# Mutating a minibinder against ribosomal protein uS17

The target was the bacterial small ribosomal subunit protein uS17: MSSQVNTTRDSRRKILQGIVVSDKMQKTIVVQVERKSKHRLYKKLVITHKKYHAHDEKEECKIGDFVEIMETRPLSATKRWRLNKIIQKAK

The starting design was a 90-residue minibinder: GLEELREKLEEIFEKYGLGDEKDALEHFFSQMVSIAKEATEGYERIVRNMLRIFAEAYGLKALEEMSEKEFDEMVEEAVELMKEIRKELQ

Structure prediction before any mutation:
Amino acid sequence: MSSQVNTTRDSRRKILQGIVVSDKMQKTIVVQVERKSKHRLYKKLVITHKKYHAHDEKEECKIGDFVEIMETRPLSATKRWRLNKIIQKAK
Amino acid sequence: GLEELREKLEEIFEKYGLGDEKDALEHFFSQMVSIAKEATEGYERIVRNMLRIFAEAYGLKALEEMSEKEFDEMVEEAVELMKEIRKELQ
């Protein structure tokens, strides 16, 4: 279990996609990621949203960009995600 | 309230040929509300990208076939609606 030392870095890191809703913090973007689920009792689509703070070292993202963020080693107490790529830059 | 604003989004969808896209409407409105809670600016950029993403995700032919001028007009209407949603949430 704990013997995965040779760091296959990509095999277990989660990747999420969402829209940047804030870029006001230094090297940090807020990404809104949605989740769809079907409500068991009402059999209706339920959409929930969760915000994630991600590190943007180069500060290349702007509000409205559709981005991919990747789980990373904790860089601070609350920041466990980083910008992986900009999927669709808002024009 | 928010129900009135959802009806306005439905009118926008109908105007631009998306009246039968009930799942996309519900999803788009839900995301507009969620984003309006967090964002105070940049609504044009957000709306443009949301529409492009939704067109692909739901196969929205009316949006894919839409002229640039029609798309810009729809964006303007949706941006104004986002501003109304933000005001309602305050």
């Amino acid at each position: 279990m704990s013997s995965q030392v040779n760091t296959t870095r990509d095999s277990r890191r989660k990747i999420l996609q969402g829209i940047v809703v804030s870029d006001k913090m230094q090297k940090t973007i807020v990404v809104q990621v949605e989740r769809k689920s079907k409500h068991r009792l009402y059999k209706k689509l339920v959409i929930t949203h969760k915000k994630y703070h991600a590190h943007d070292e180069k500060e290349e993202c702007k509000i409205g960009d559709f981005v991919e963020i990747m789980e990373t080693r904790p860089l601070s107490a609350t920041k466990r995600w980083r910008l992986n790529k900009i999927i669709q830059k808002a024009k | 309230g928010l129900e009135e604003l959802r009806e306005k989004l439905e009118e926008i969808f109908e105007k631009y040929g998306l009246g039968d896209e009930k799942d996309a409407l519900e999803h788009f409105f839900s995301q507009m509300v969620s984003i309006a809670k967090e964002a105070t600016e940049g609504y044009e950029r957000i709306v443009r990208n949301m529409l492009r993403i939704f067109a692909e995700a739901y196969g929205l032919k009316a949006l894919e076939e839409m002229s640039e001028k029609e798309f810009d007009e729809m964006v303007e209407e949706a941006v104004e609606l986002m501003k109304e949603i933000r005001k309602e949430l305050q």

Let's begin with the site. The binder's second and third helices lay against the target's strands, where Ile19, Val21 and Phe66 offered hydrophobic surface. The target's Gln32, Glu34, His49 and Lys51 met helix 2, while its Ile63, Gly64 and C-terminal stretch met helix 3. Every structure and outcome here was predicted by computation, not measured.

## Step 1: Ser30Gln/Glu56Lys

I'd call Ser30Gln/Glu56Lys a predicted winner for binding. On helix 2, Gln30 only grazed target Ile47 and His49, as serine had. On helix 3, Glu56 had lacked a steady partner, whereas Lys56 hydrogen-bonded to target Gln88. That bond may explain the gain, though neither mutation was tested alone. Both were carried forward.

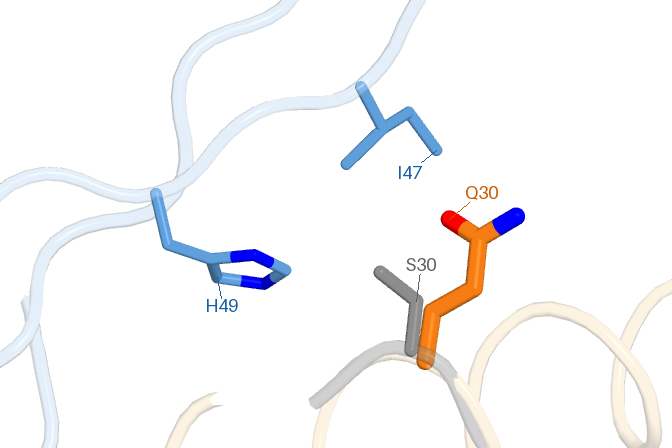
Ser30Gln beside target Ile47 and His49, with the old side chain gray, the new one orange and the target's residues blue. Each close-up shows one of several predicted models, with close polar atoms joined by dashes; the text goes by what most predictions agree on, which may be fewer bonds.

## Step 2: Gln31Val

Next to the running best, the Gln31Val variant was predicted to bind about equally well. This helix 2 glutamine had brushed target Ile19 and His49, and valine brushed only His49. Apparently neither side chain contributed much, and glutamine stayed.

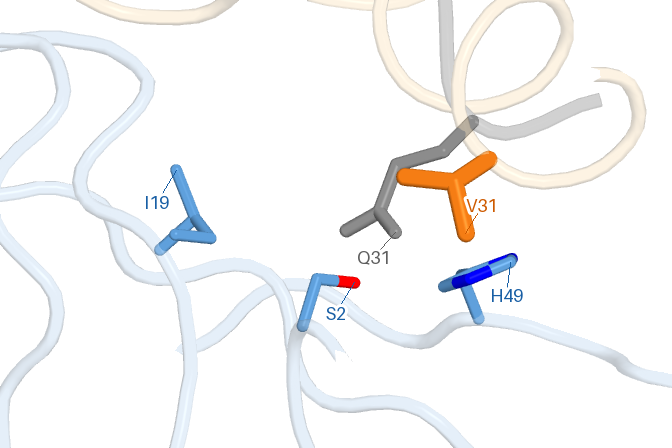
Gln31Val with target Ile19 and His49.

## Step 3: Ser34Ala

Relative to the running best, Ser34Ala made the modelled interaction stronger, and it was kept. This helix 2 residue lost its side-chain hydrogen bond to target Gln32, but retained the backbone one and still rested against target His49. Perhaps alanine's preference for helices outweighed a bond that water could equally supply.

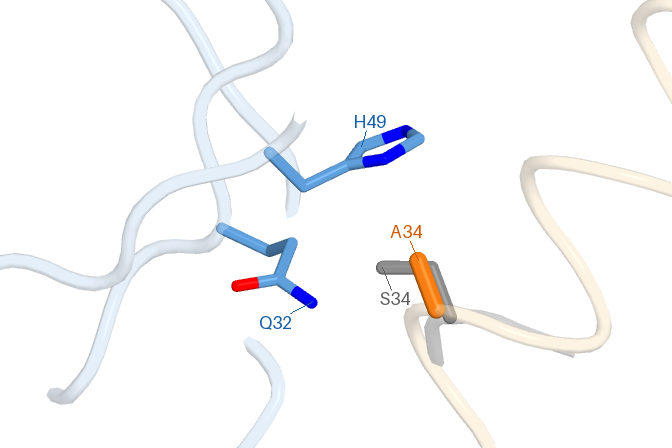
Ser34Ala beside target Gln32 and His49.

## Step 4: Ala34Asn/Arg45Val

With Ala34Asn/Arg45Val installed, the design was predicted to be a far inferior binder, and it was dropped. Ala34 had sat against target His49. Arg45, on helix 3, had formed a salt bridge with target Asp65 and a hydrogen bond to target Ile63's backbone. The variant could not be placed reliably, so contacts cannot tell us which mutation hurt.

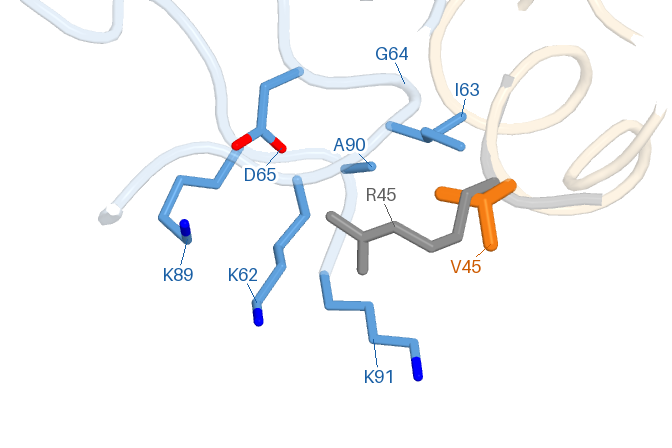
Arg45Val among target Lys62, Ile63, Asp65 and Ala90.

## Step 5: Ile46Phe/Asn49Met

I'd call Ile46Phe/Asn49Met a heavy loser for predicted binding. On helix 3, Ile46 had nestled against target Ile63 and Gly64, while Asn49 had hydrogen-bonded to the backbone of target Gly64 and Gln88. No trustworthy arrangement emerged for the variant, which was discarded. Phenylalanine may have been too bulky, or methionine's lack of an amide may have mattered.

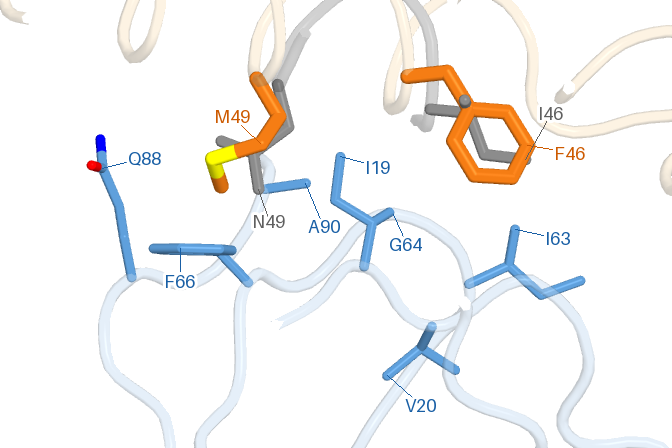
Ile46Phe/Asn49Met with target Ile63, Gly64, Phe66 and Gln88.

## Step 6: Gln30Glu

The Gln30Glu variant was expected to bind about as well as the running best. Gln30 by now leaned on target Ile47, and the similarly shaped glutamate did the same, its charge finding no partner. Glutamine remained.

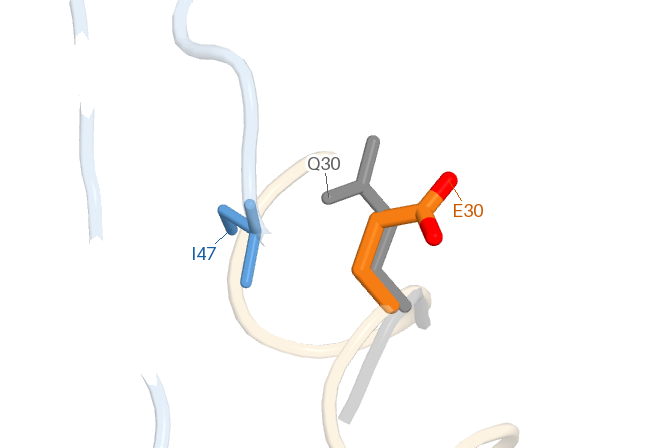
Gln30Glu next to target Ile47.

## Step 7: Ile35Glu/Ile46Ser

Ile35Glu/Ile46Ser made the computed interaction far weaker than the running best's. Ile35, on helix 2, had covered target Val21, and Ile46 had covered target Ile63 and Gly64. The variant's placement was uncertain, but I suspect a charge and a small hydroxyl were poor substitutes on this nonpolar surface. Both isoleucines stayed.

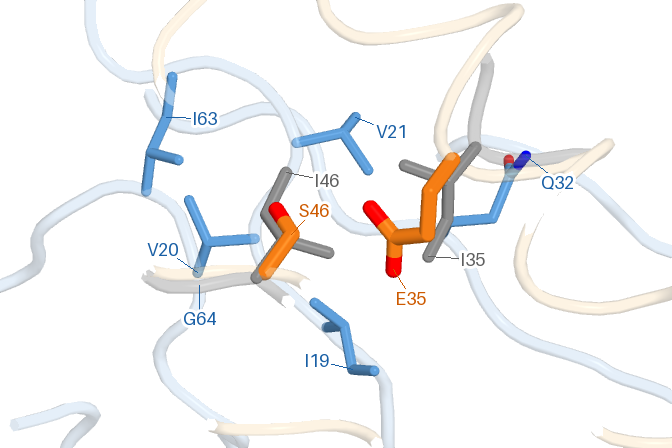
Ile35Glu/Ile46Ser, overlaid on the earlier design's pose, with target Val21, Ile63 and Gly64.

## Step 8: Ala39Ile/Asn49Val

With Ala39Ile/Asn49Val in place, the modelled binder proved far inferior and was set aside. Loop residue 39 touched target Val21 before and after, though binder Ile35 lost that contact. Val49 lay against target Gln88 and Ala90, without asparagine's hydrogen bonds to target Gly64 and Gln88. Binder Gln31 gained a bond to target His49, but binder Arg45 approached the like-charged target Lys62. Losing Asn49's bonds was a plausible cause, though not an isolated one.

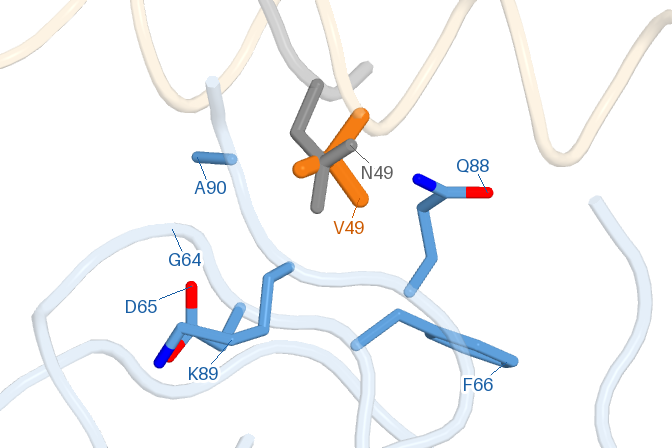
Asn49Val among target Gly64, Gln88 and Ala90.

## Step 9: Gln31Arg

I'd call Gln31Arg a winner for predicted binding, and it joined the running best. Where glutamine had only skimmed the surface, arginine lay against target Ile19 and Glu34, formed a salt bridge with the latter and hydrogen-bonded to target Gln32's backbone. Binder Ala39 slipped off target Val21. Reach and positive charge probably supplied what glutamine and valine could not.

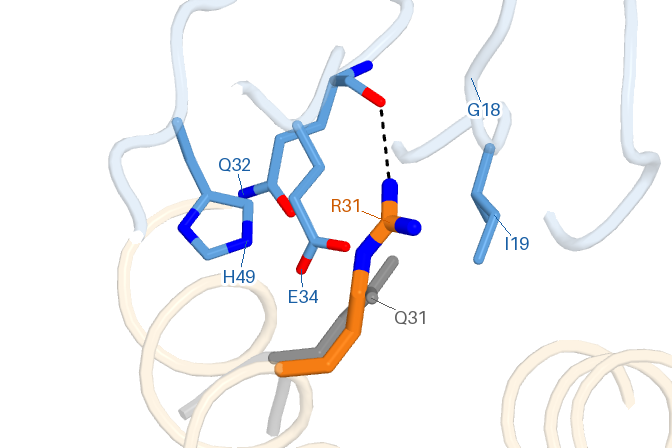
Gln31Arg with target Ile19, Gln32 and Glu34.

## Step 10: Arg52Pro

Next to the running best, Arg52Pro was computed to bind about equally well, so arginine stayed. On helix 3, Arg52 had pressed against target Lys91 despite their shared charge, while proline just grazed target Gln88. Relief from repulsion may have offset the lost packing and proline's usual cost to a helix.

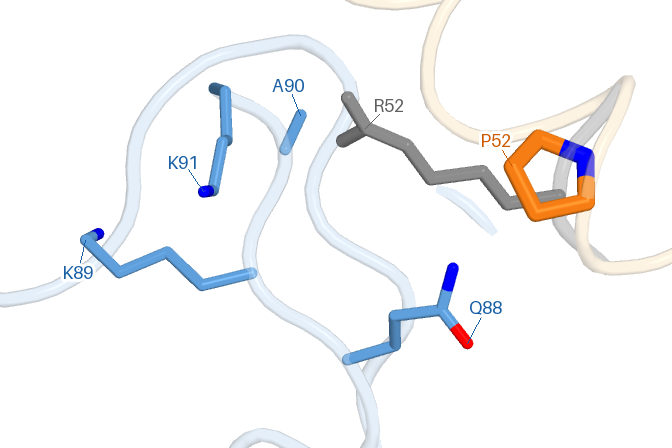
Arg52Pro beside target Gln88 through Lys91.

## Step 11: Glu41Lys/Lys56Phe

Relative to the running best, Glu41Lys/Lys56Phe weakened the predicted interaction and was not kept. Loop residue 41 moved from target Lys24 to target Ile63. Phe56 found no steady partner to replace lysine's bond to target Gln88, and binder Met50 lost contact with target Ile19. Either the charge reversal or the missing bond could have been responsible.

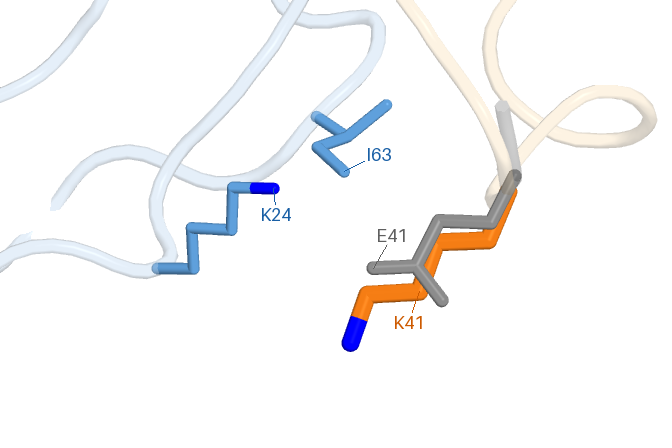
Glu41Lys with target Lys24 and Ile63.

## Step 12: Arg31His

With Arg31His installed, the design was expected to be an inferior binder. Histidine touched and hydrogen-bonded to target Glu34, but the salt bridge and the bond to target Gln32's backbone disappeared. Target Ile19 lost contact with both this residue and binder Met50. Histidine was presumably too short and too weakly charged, and arginine was retained.

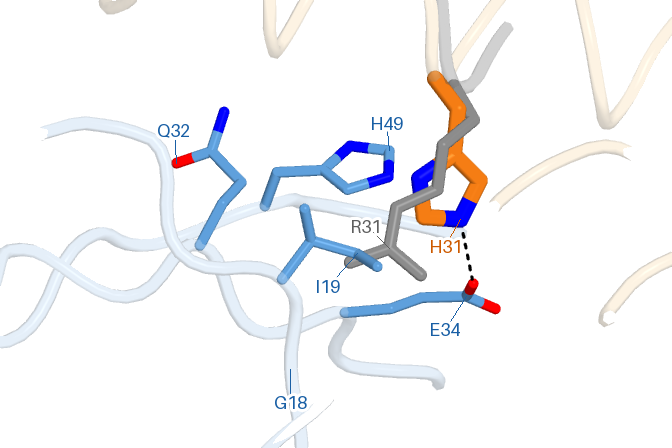
Arg31His near target Ile19, Gln32 and Glu34.

## Step 13: Ile35His

I'd call Ile35His a loser for modelled binding. Histidine kept isoleucine's contact with target Val21, reached target Ile19 and hydrogen-bonded to target Gln32. However, binder Arg31 lost its hold on those last two residues, binder Ile46 left target Gly64, and binder Glu41 neared the like-charged target Asp23. The new contacts seemingly came at the neighbours' expense, and isoleucine stayed.

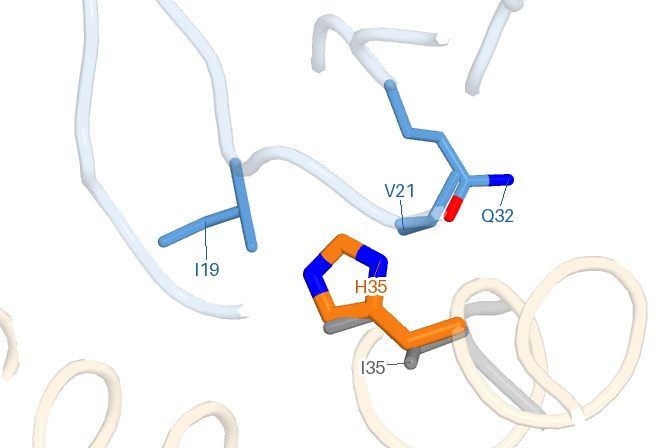
Ile35His among target Ile19, Val21 and Gln32.

## Step 14: Arg45Gly/Ala57Glu

Next to the running best, the Arg45Gly/Ala57Glu variant was predicted to bind better, and it was adopted. Glycine gave up arginine's backbone-directed hydrogen bonds and its salt bridge with target Asp65, but removed a positive charge near target Lys89. On helix 3, where Ala57 had made no lasting contact, Glu57 formed a salt bridge with target Lys36, despite lying near target Glu34.

Elsewhere, binder Arg52 gained contact with target Gln88 and a bond to target Lys89's backbone, while binder Asn49 lost its bond to target Gln88's side chain. Better charge matching may explain the gain, but neither mutation can take sole credit.

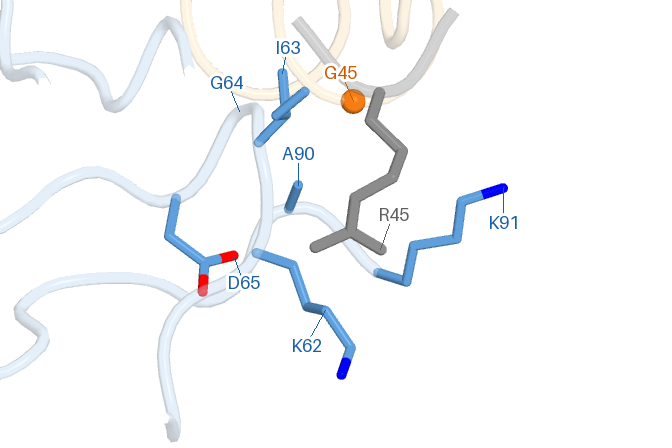
Arg45Gly with target Lys62, Ile63, Asp65 and Ala90.

## Step 15: Ala34Gln/Gly45Thr

Relative to the running best, Ala34Gln/Gly45Thr made the predicted interaction far weaker and was dropped. Gln34 preserved alanine's contacts, and Thr45 settled against target Ala90, which glycine had only brushed. Binder Arg52 lost its hold on target Gln88 and Lys89, but these changes hardly explain so large a loss.

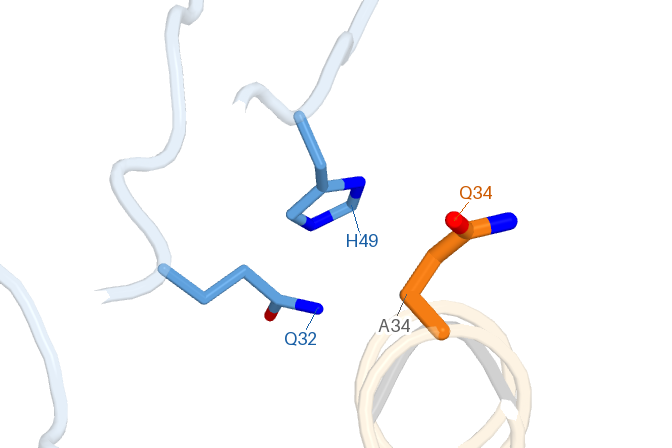
Ala34Gln beside target Gln32 and His49.

## Step 16: Ala34Leu

With Ala34Leu installed, the binder was predicted to be inferior, so alanine remained. Leucine still touched target His49 but lost the backbone hydrogen bond to target Gln32. Its bulk may have held the helix away from the strand.

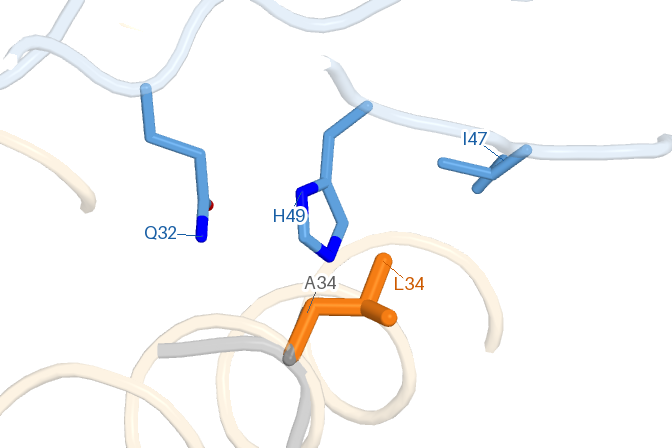
Ala34Leu with target Gln32, Ile47 and His49.

## The overall best: Ser30Gln/Gln31Arg/Ser34Ala/Arg45Gly/Glu56Lys/Ala57Glu

The design from step 14 had a confidently modelled interface and was predicted to bind far better than the start: GLEELREKLEEIFEKYGLGDEKDALEHFFQRMVAIAKEATEGYEGIVRNMLRIFAKEYGLKALEEMSEKEFDEMVEEAVELMKEIRKELQ

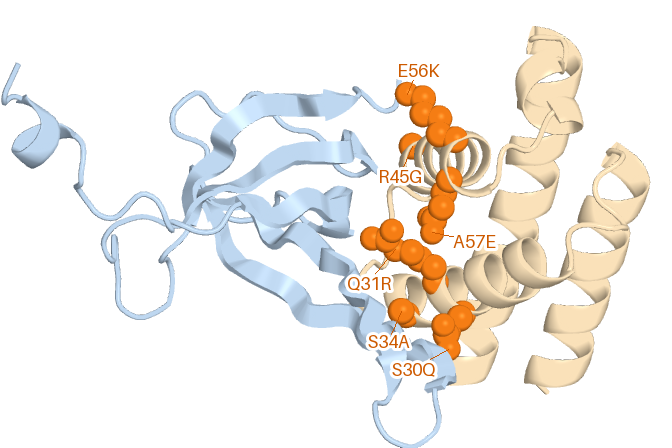
The whole complex, with the target pale blue, the binder pale orange and side chains that differ from the start as orange spheres.

So what did this target want? On binder helix 2, the predictions favored a long, positive arginine at 31, facing target Glu34, a small alanine at 34 and a hydrophobic isoleucine at 35. On helix 3, they favored keeping nonpolar Ile46 against target Ile63, and Asn49's amide bonded to the target's backbone. Gly45 with Glu57 was also favored, although all this helix 3 evidence came from paired mutations.

Several untested binder residues also carried the modelled interface: His27 bonded to target Glu34, Glu38 paired with target Lys51, and Ile53 covered target Ile19 and Phe66.

The predictions argued against bulk at binder position 34 and histidine at 31 or 35. More tentatively, they disfavored valine or threonine at 45, polar replacements for the isoleucines at 35 and 46, and side chains at 49 that cannot make asparagine's hydrogen bonds.